Researcher: How does a small helical protein grip a surface of greasy strands and aromatic rings, where much depends on nonpolar side chains fitting together? The target is a cupin type-2 domain-containing protein from Dactylosporangium, or possibly one domain of it.

The target sequence is MGRGPNRPVGDVDVFRWDDYEGVTALPFRAMWYQVPAGGQSPEDEHPELELSIVVQGDAAVSIDGREPVDVRTGDAFLLESGERHVVHNRRPDEPLVVFSAYWHDPSEVQHG

The starting binder, a 69-residue minibinder with two helices, is MKKLTEEILEIVRKIIDAIDKLIEKLAKKIAEAEKEEDKEEVLQDLKDFRSFVKEIKELMEELLKKNSQ

Folding the sequences together gives this model.
Amino acid sequence: MGRGPNRPVGDVDVFRWDDYEGVTALPFRAMWYQVPAGGQSPEDEHPELELSIVVQGDAAVSIDGREPVDVRTGDAFLLESGERHVVHNRRPDEPLVVFSAYWHDPSEVQHG
Amino acid sequence: MKKLTEEILEIVRKIIDAIDKLIEKLAKKIAEAEKEEDKEEVLQDLKDFRSFVKEIKELMEELLKKNSQ
Repeated sequence: MGRGPNRPVGDVDVFRWDDYEGVTALPFRAMWYQVPAGGQSPEDEHPELELSIVVQGDAAVSIDGREPVDVRTGDAFLLESGERHVVHNRRPDEPLVVFSAYWHDPSEVQHG
Repeated sequence: MKKLTEEILEIVRKIIDAIDKLIEKLAKKIAEAEKEEDKEEVLQDLKDFRSFVKEIKELMEELLKKNSQ
């Protein structure tokens, strides 16, 4: 696997594209991560918008404590700025693999 | 989940375009590594990453196709 270093968050393995030397400045940042079988990510929130695609497995995503929404391989979900989210792996027998691209909302850029 | 808005689909198109540029840069890095001795591990890592990035592109293209019909 041509991956950068694993930077785990809880039990979730996280591989950021920014850590790969061949990557130029992109208009977004990207990562992929693995949630262990039957596990879940820690609750997270960030100012970046995040578009995620399930690469392998069956997920459920809860946003701001709302009822989880099922997301299957090939499906995508969008996390808006500041939304608290947890990604659950619905499969007891295989890792969940997710690709995410994330970026700051251009309308919120302050001049500095 | 088949309810992606036009705004989200535009973002997907921008991501695909950026991924195409990344694939081009990876192709150049692979060509450079093929010219050098003792770069076999680096070459394999680059090829593996390129394969993964291409897979992501295919998934994103499929997402557009499903939502553009």

Modeller: All the structures and binding effects here are computed, and however reasonable they look, none is measured. Each variant is compared with the parent sequence, the best design up to that point. Mutations are always in the binder.

Researcher: Take Leu4Ile with Leu63Asp. Leu4, in a loop, has no regular partner, while Leu63 in the second helix rests on target Ala76.

Modeller: Predicted binding is reduced, and no reliable pose emerges. Placing a carboxylate against a nonpolar strand residue is probably costly, though Leu4Ile could contribute.

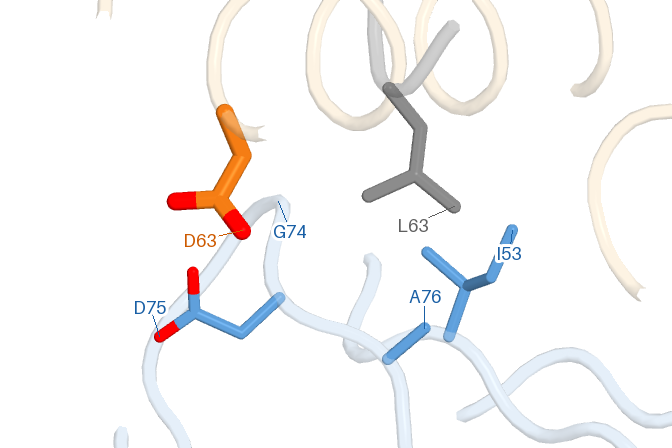
Leu63Asp, laid onto the parent's pose near target Ile53 and Ala76, with the old side chain gray, the new one orange and target residues blue. These views use one predicted model apiece and draw its polar contacts as dashes; only those that persist from model to model count as bonds in the text.

Researcher: What about Ile11Met and Phe52Met? Ile11 in the first helix touches target Trp103, and Phe52 in the second touches target Trp32.

Modeller: The pair is predicted to strengthen binding and becomes the parent sequence. Met11 keeps Trp103 and also reaches target Phe28, while Met52 stays on Trp32. Flexible methionine may mould well to these rings, but the credit can't be divided.

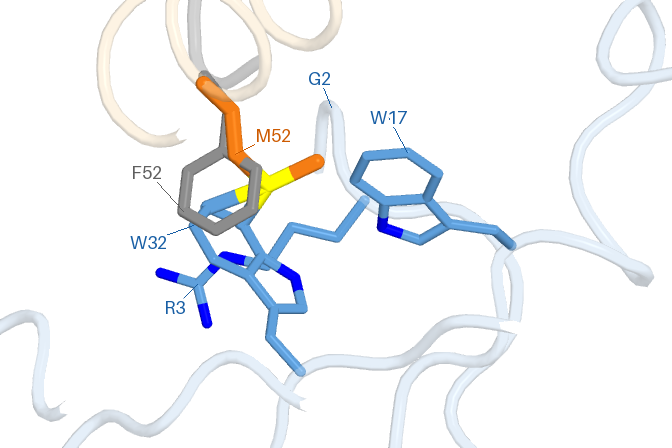
Phe52Met with target Trp17 and Trp32.

Researcher: And Lys2Glu, Ile8Val and Ile15Ala? Lys2 forms a salt bridge with target Glu80; in the first helix, Ile8 meets target Leu78 and Ile15 target Phe28.

Modeller: This is a poorer predicted binder. Glu2 has no lasting partner, while Val8 and Ala15 keep their neighbours. Losing a charge pair and shrinking two hydrophobic side chains could each hurt.

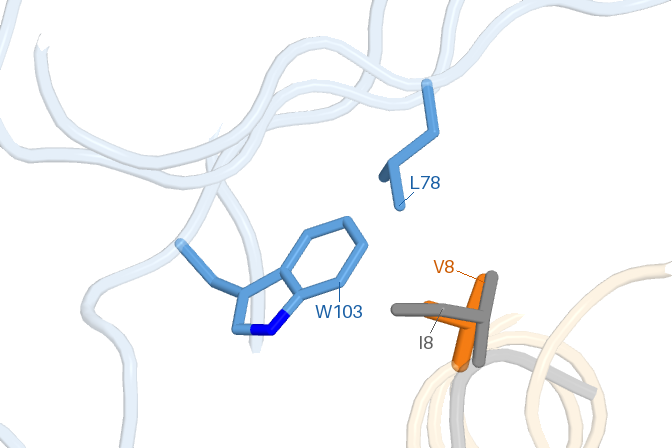
Ile8Val with target Leu78 and Trp103.

Researcher: Consider Met11Ile with Phe49Val. Met11 touches target Phe28 and Trp103; Phe49, in the second helix, lies against target Trp17, Tyr20 and Val23.

Modeller: Predicted binding is greatly reduced, and the binder's placement becomes uncertain. Isoleucine and valine branch close to the backbone and may fit these aromatic patches awkwardly. Since the starting design accommodates Ile11, I suspect Val49 or the combination.

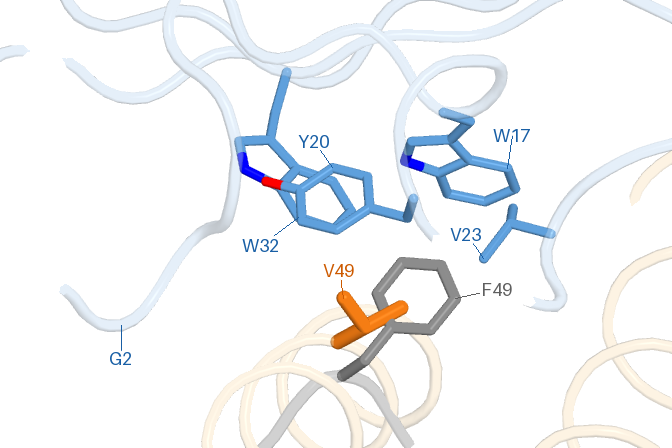
Phe49Val with target Trp17, Tyr20 and Val23.

Researcher: How about Lys2Met, Ile8Val and Glu55Asp? Lys2 pairs with target Glu80, Ile8 contacts target Leu78, and Glu55 grazes target Val55.

Modeller: They are predicted to weaken binding. Met2 finds target Ala76, Phe77 and Leu78, Val8 keeps Leu78, and Asp55 loses touch. The new nonpolar contacts apparently fail to compensate. As in the Lys2Glu variant, the missing salt bridge and the shorter Val8 are both suspects.

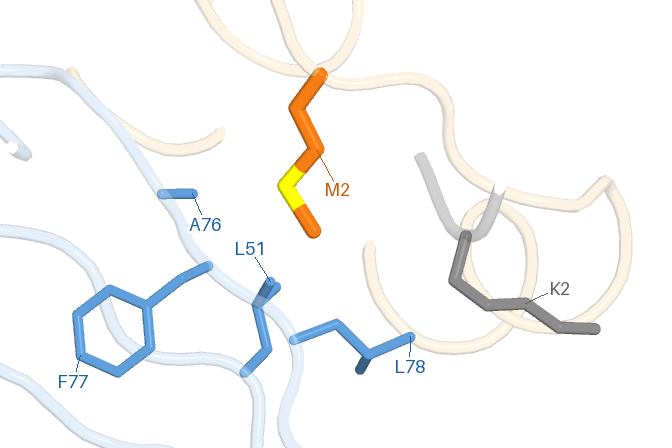
Lys2Met with target Ala76, Phe77 and Leu78, the old binder laid onto the new pose.

Researcher: What happens with Ile15Arg and Leu63His? Ile15 sits on target Phe28, and Leu63 on target Ala76.

Modeller: They are predicted to impair binding severely, with no trustworthy pose. Both put polar groups on hydrophobic surface, which probably strips water from them without offering a replacement partner.

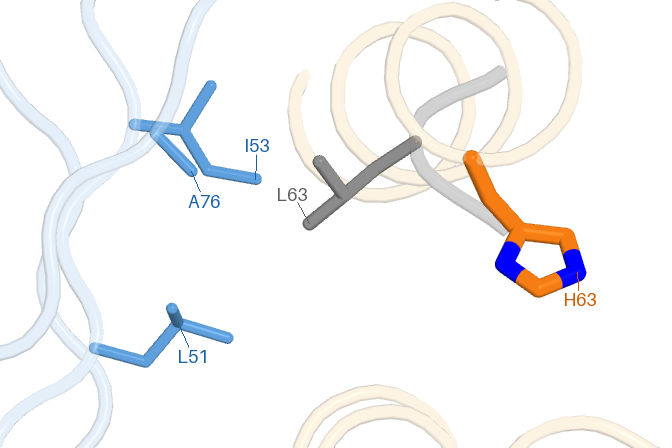
Leu63His, laid onto the parent's pose near target Leu51, Ile53 and Ala76.

Researcher: Then Phe49Leu with Leu59Ile? Phe49 contacts target Trp17, Tyr20 and Val23, and Leu59 in the second helix covers target Ile53 and Val55.

Modeller: The variant is a poorer predicted binder. Leu49 retains only Tyr20, whereas Ile59 keeps both partners. The lost packing may matter in this parent, though isoleucine's different shape could too.

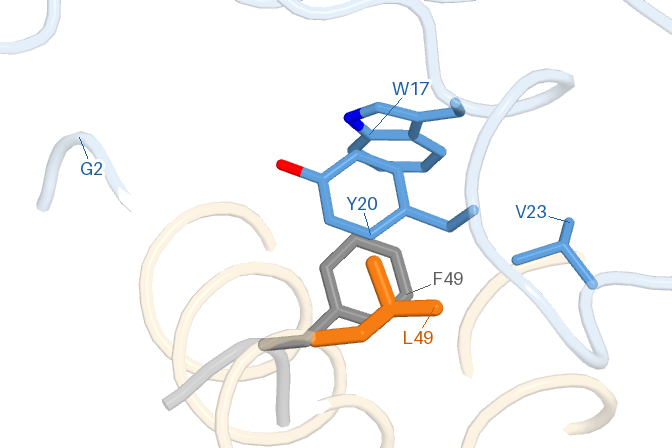
Phe49Leu with target Trp17, Tyr20 and Val23.

Researcher: And Ile15Val with Met52Val? The old residues touch target Phe28 and Trp32, respectively.

Modeller: Predicted binding falls sharply, and no dependable pose is found. Valine is shorter than either and a weak helix former, so both helices may lose reach and stability together.

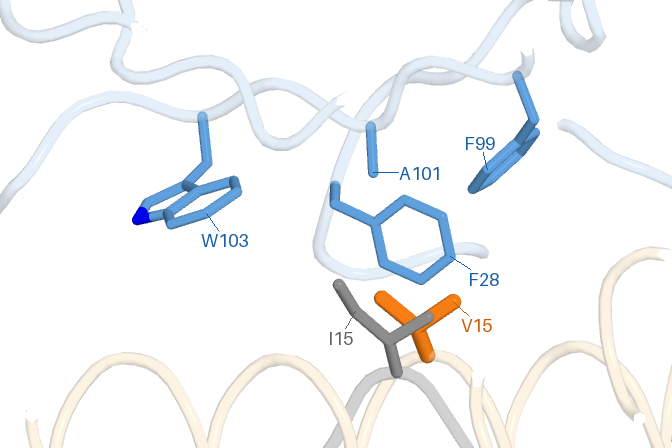
Ile15Val with target Phe28, Phe99, Ala101 and Trp103.

Researcher: What of Ile19Ala and Lys21Gln, both in the first helix? Ile19 only brushes target Phe28, and Lys21 has no consistent contact.

Modeller: Predicted binding is improved, and both are carried forward. The pose shifts: Ala19 meets target Trp17, Ile15 gains target Trp17 and Phe99, and Lys14 reaches target Pro27, although Phe49 leaves target Val23. Gln21 remains free. The smaller alanine plausibly lets the helix settle differently, but its effect isn't isolated.

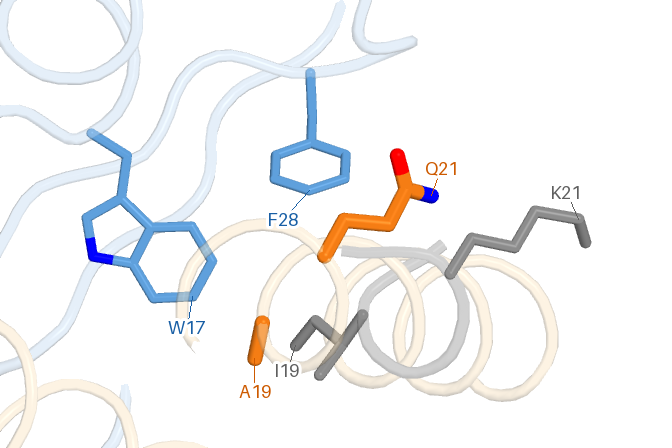
Ile19Ala and Lys21Gln with target Trp17 and Phe28.

Researcher: Take Glu6Lys with Ala18Gly. Glu6 makes no regular contact; Ala18 lies against target Trp17, Leu26 and Phe28.

Modeller: This is a better predicted binder and the new parent sequence. Lys6 has no steady partner either, Gly18 only skims those three residues, and Ile15 loses Trp17. The contacts don't explain the gain, especially as glycine usually destabilizes helices.

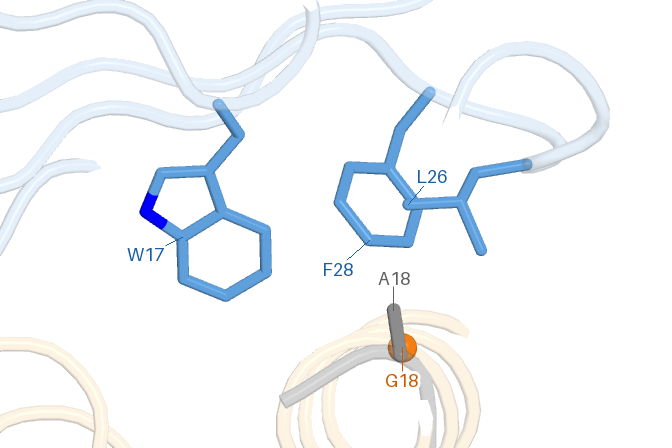
Ala18Gly with target Trp17, Leu26 and Phe28.

Researcher: How do Val12Leu and Lys14Glu fare? Val12 grazes target Leu51, and Lys14 rests on target Pro27.

Modeller: They are predicted to weaken binding greatly. Both contacts persist, while binder Asp48 gains target Gly2 and Met52 loses target Val97. That hardly explains so large a drop, though the charge reversal may be unfavorable on a target rich in acidic residues.

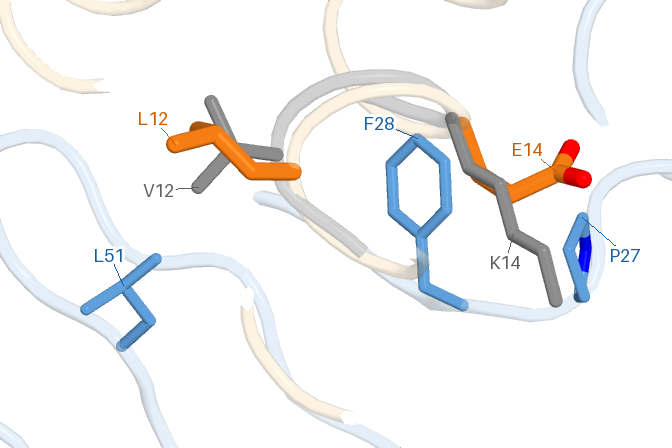
Lys14Glu and Val12Leu with target Pro27, Phe28 and Leu51.

Researcher: And Asp17Ala with Phe49Ala? Asp17 has no stable contact, while Phe49 now touches target Phe15, Trp17, Tyr20 and Trp32.

Modeller: Predicted binding is essentially unchanged, so the parent sequence stays. Ala17 remains free, and Ala49 keeps Tyr20 and Trp32. Binder Val53 gains Trp32 as Leu46 loses Tyr20. The ring seems dispensable in this pose, perhaps because alanine suits a helix and neighbours take over some packing.

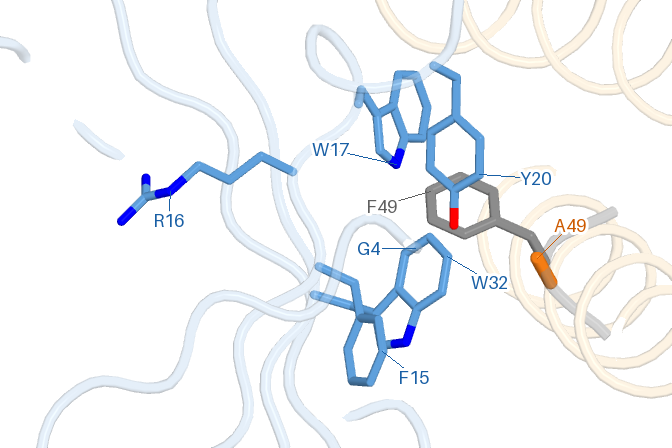
Phe49Ala with target Phe15, Trp17, Tyr20 and Trp32.

Researcher: Consider Gln21Glu and Leu59Phe. Gln21 now lightly touches target Leu26, and Leu59 sits on target Val55.

Modeller: The result is a much poorer predicted binder. Glu21 still brushes Leu26, and Phe59 spreads over target Ile53, Val55 and Gly74. Elsewhere, Ala19 loses target Trp17, and the binder's Leu26 and Leu46 lose target Tyr20. The ring may lever the binder away from that patch, and the added negative charge could also count.

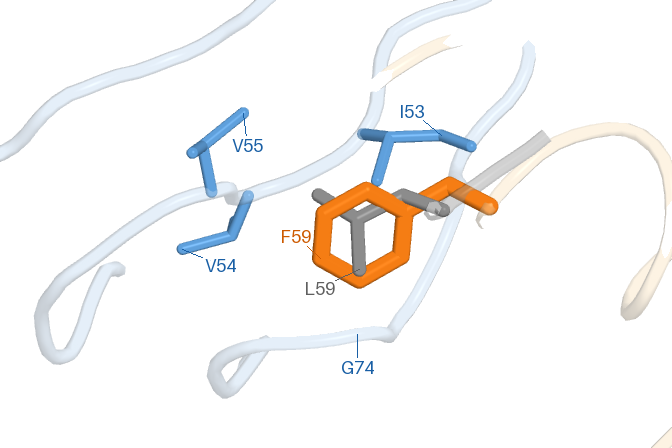
Leu59Phe with target Ile53, Val55 and Gly74.

Researcher: What about Met1Leu with Ile15Leu? Binder Met1 contacts target Phe77, and Ile15 sits among target Phe28, Phe99 and Ala101.

Modeller: Predicted binding is greatly reduced. Leu1 moves to target Val69 and Val71, Leu15 loses Phe99, and Met60 loses target Ile53, although Lys2 regains its salt bridge and Leu59 picks up Ile53. Leucine matches isoleucine in size, so shape may be what counts at position 15, unless the altered terminus is responsible.

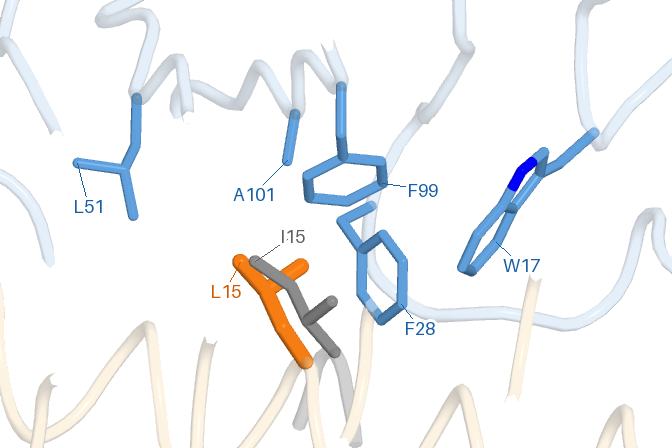
Ile15Leu with target Phe28, Phe99 and Ala101.

Researcher: And Leu22Phe, Lys29Asn and Met60Leu? In the first helix, Leu22 contacts target Trp17, Tyr20 and Val23, and Lys29 target Tyr20. Met60, in the second, meets target Ile53 and Phe99.

Modeller: Together they are predicted to impair binding severely. Phe22 keeps all three partners, Asn29 hydrogen-bonds to the backbone of target Glu21, and Leu60 holds only Ile53. Ile8, Ala19 and Leu46 each lose an aromatic partner, suggesting a widespread loosening that the hydrogen bond can't offset.

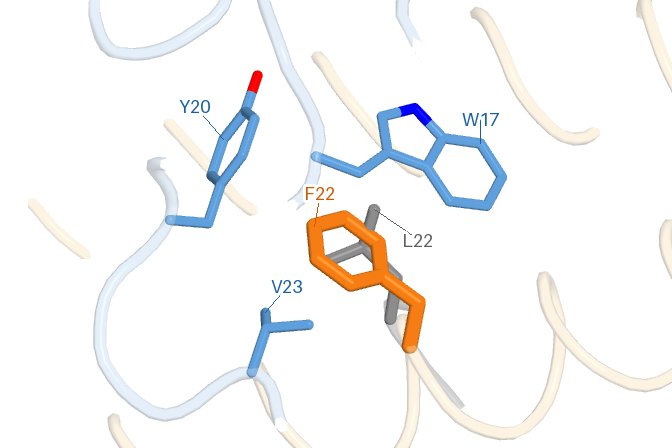
Leu22Phe with target Trp17, Tyr20 and Val23.

Researcher: How about Ile8Ser, Met11Lys and Asp45Val? Ile8 touches target Leu51, Leu78 and Trp103, and Met11 target Phe28 and Trp103. Asp45 skims target Arg3 and Tyr20.

Modeller: Predicted binding drops steeply, and the pose moves. Ser8 only grazes the two leucines, Lys11 keeps just Trp103, and Val45 settles on Tyr20. New contacts with target loops come with losses at Pro27 and Trp17. Making two hydrophobic positions polar is the likeliest cause.

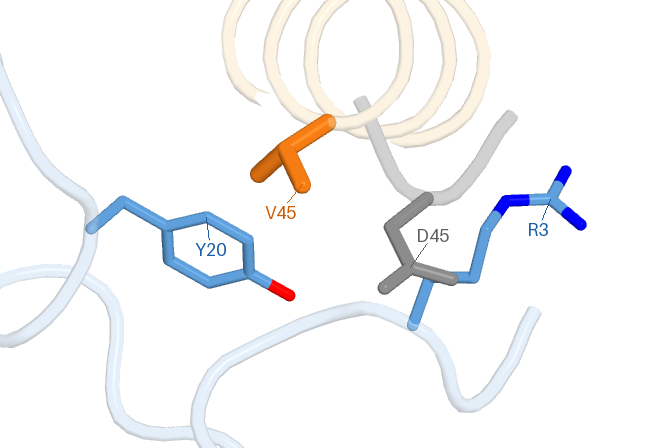
Asp45Val with target Arg3 and Tyr20.

Researcher: Suppose Leu22Phe and Met60Leu come with Phe49Ala. Leu22 contacts target Trp17, Tyr20 and Val23; Phe49, target Phe15, Trp17, Tyr20 and Trp32; Met60, target Ile53 and Phe99.

Modeller: This combination is predicted to improve binding and becomes the parent sequence. Phe22 and Leu60 keep all those partners, and Ala49 keeps Tyr20 and Trp32. Leu59 gains Ile53, while Leu46 loses Tyr20. Positions 22 and 49 face the same rings, so removing one phenylalanine may make room for another. Keeping Lys29 could also explain the contrast with the earlier Phe22 variant.

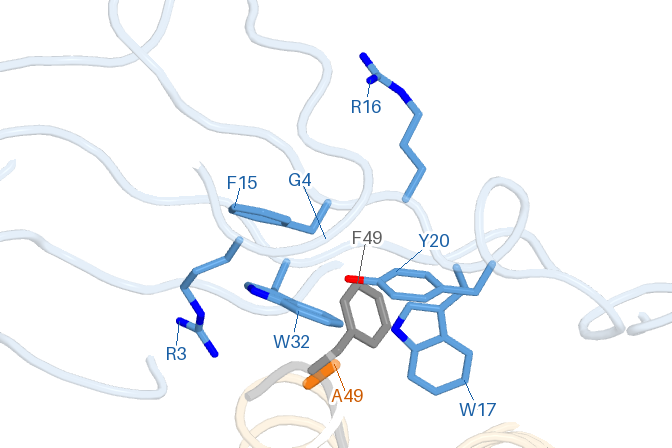
Phe49Ala with target Phe15, Trp17, Tyr20 and Trp32.

Researcher: And Phe22Ile with Glu41Arg? Phe22 lies against target Trp17, Tyr20 and Val23, and Glu41 just reaches target Met1.

Modeller: They are predicted to weaken binding. Both new residues keep those neighbours, but Lys29 loses target Glu21. Isoleucine probably fills the aromatic patch less well, though Arg41 may play a part.

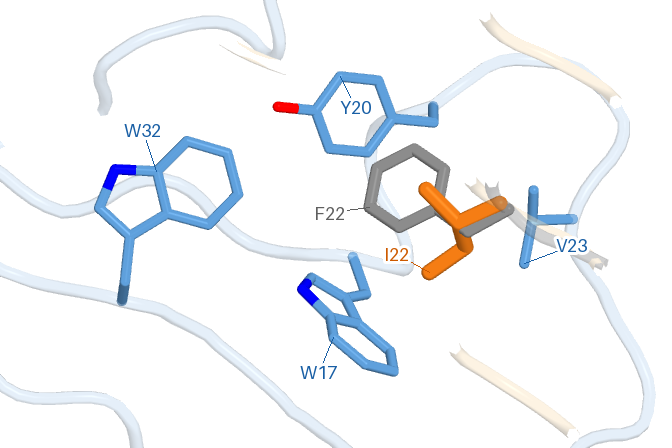
Phe22Ile with target Trp17, Tyr20, Val23 and Trp32.

Researcher: Which design comes out best overall?

Modeller: The one carrying Glu6Lys, Ile11Met, Ala18Gly, Ile19Ala, Lys21Gln, Leu22Phe, Phe49Ala, Phe52Met and Met60Leu. It is a far better predicted binder than the start, with a confidently modelled interface.

Its sequence is MKKLTKEILEMVRKIIDGADQFIEKLAKKIAEAEKEEDKEEVLQDLKDARSMVKEIKELLEELLKKNSQ

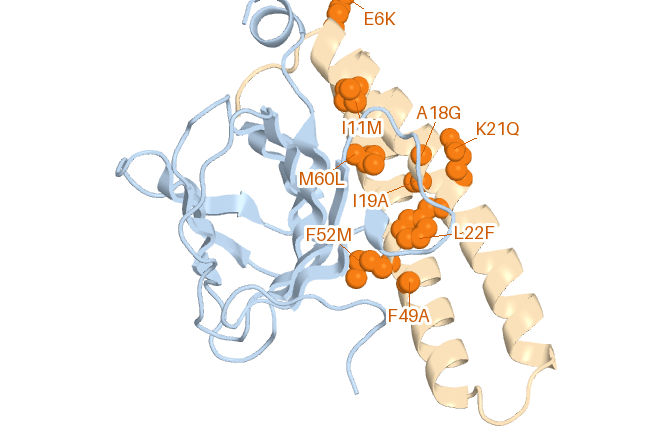
The whole final complex, with the target pale blue, the binder pale orange and side chains that differ from the start as orange spheres.

Researcher: So what does this target want from a binder?

Modeller: The predictions favor closely fitted nonpolar side chains on both helices. On the first, Ile8 meets target Leu78, Met11 spans target Phe28 and Trp103, and Ile15 sits among target Phe28, Phe99 and Ala101. On the second, Met52 and Ile56 contact target Trp32, while Leu59, Leu60 and Leu63 cover target Ile53, Val55, Phe99 and Ala76.

Around target Trp17 and Tyr20, they favor one large ring, Phe22, with small residues at binder positions 18, 19 and 49. At the edge, Lys14 rests on target Pro27 and Lys29 forms a salt bridge with target Glu21.

They argue against polar residues at binder positions 8, 11, 15 and 63, reshaping Ile15, valine at 49 or 52, a ring at 59, and acids at 14 or 21. Because the mutations come in groups, these preferences are inferences, but throughout, extra contacts alone do not guarantee better predicted binding.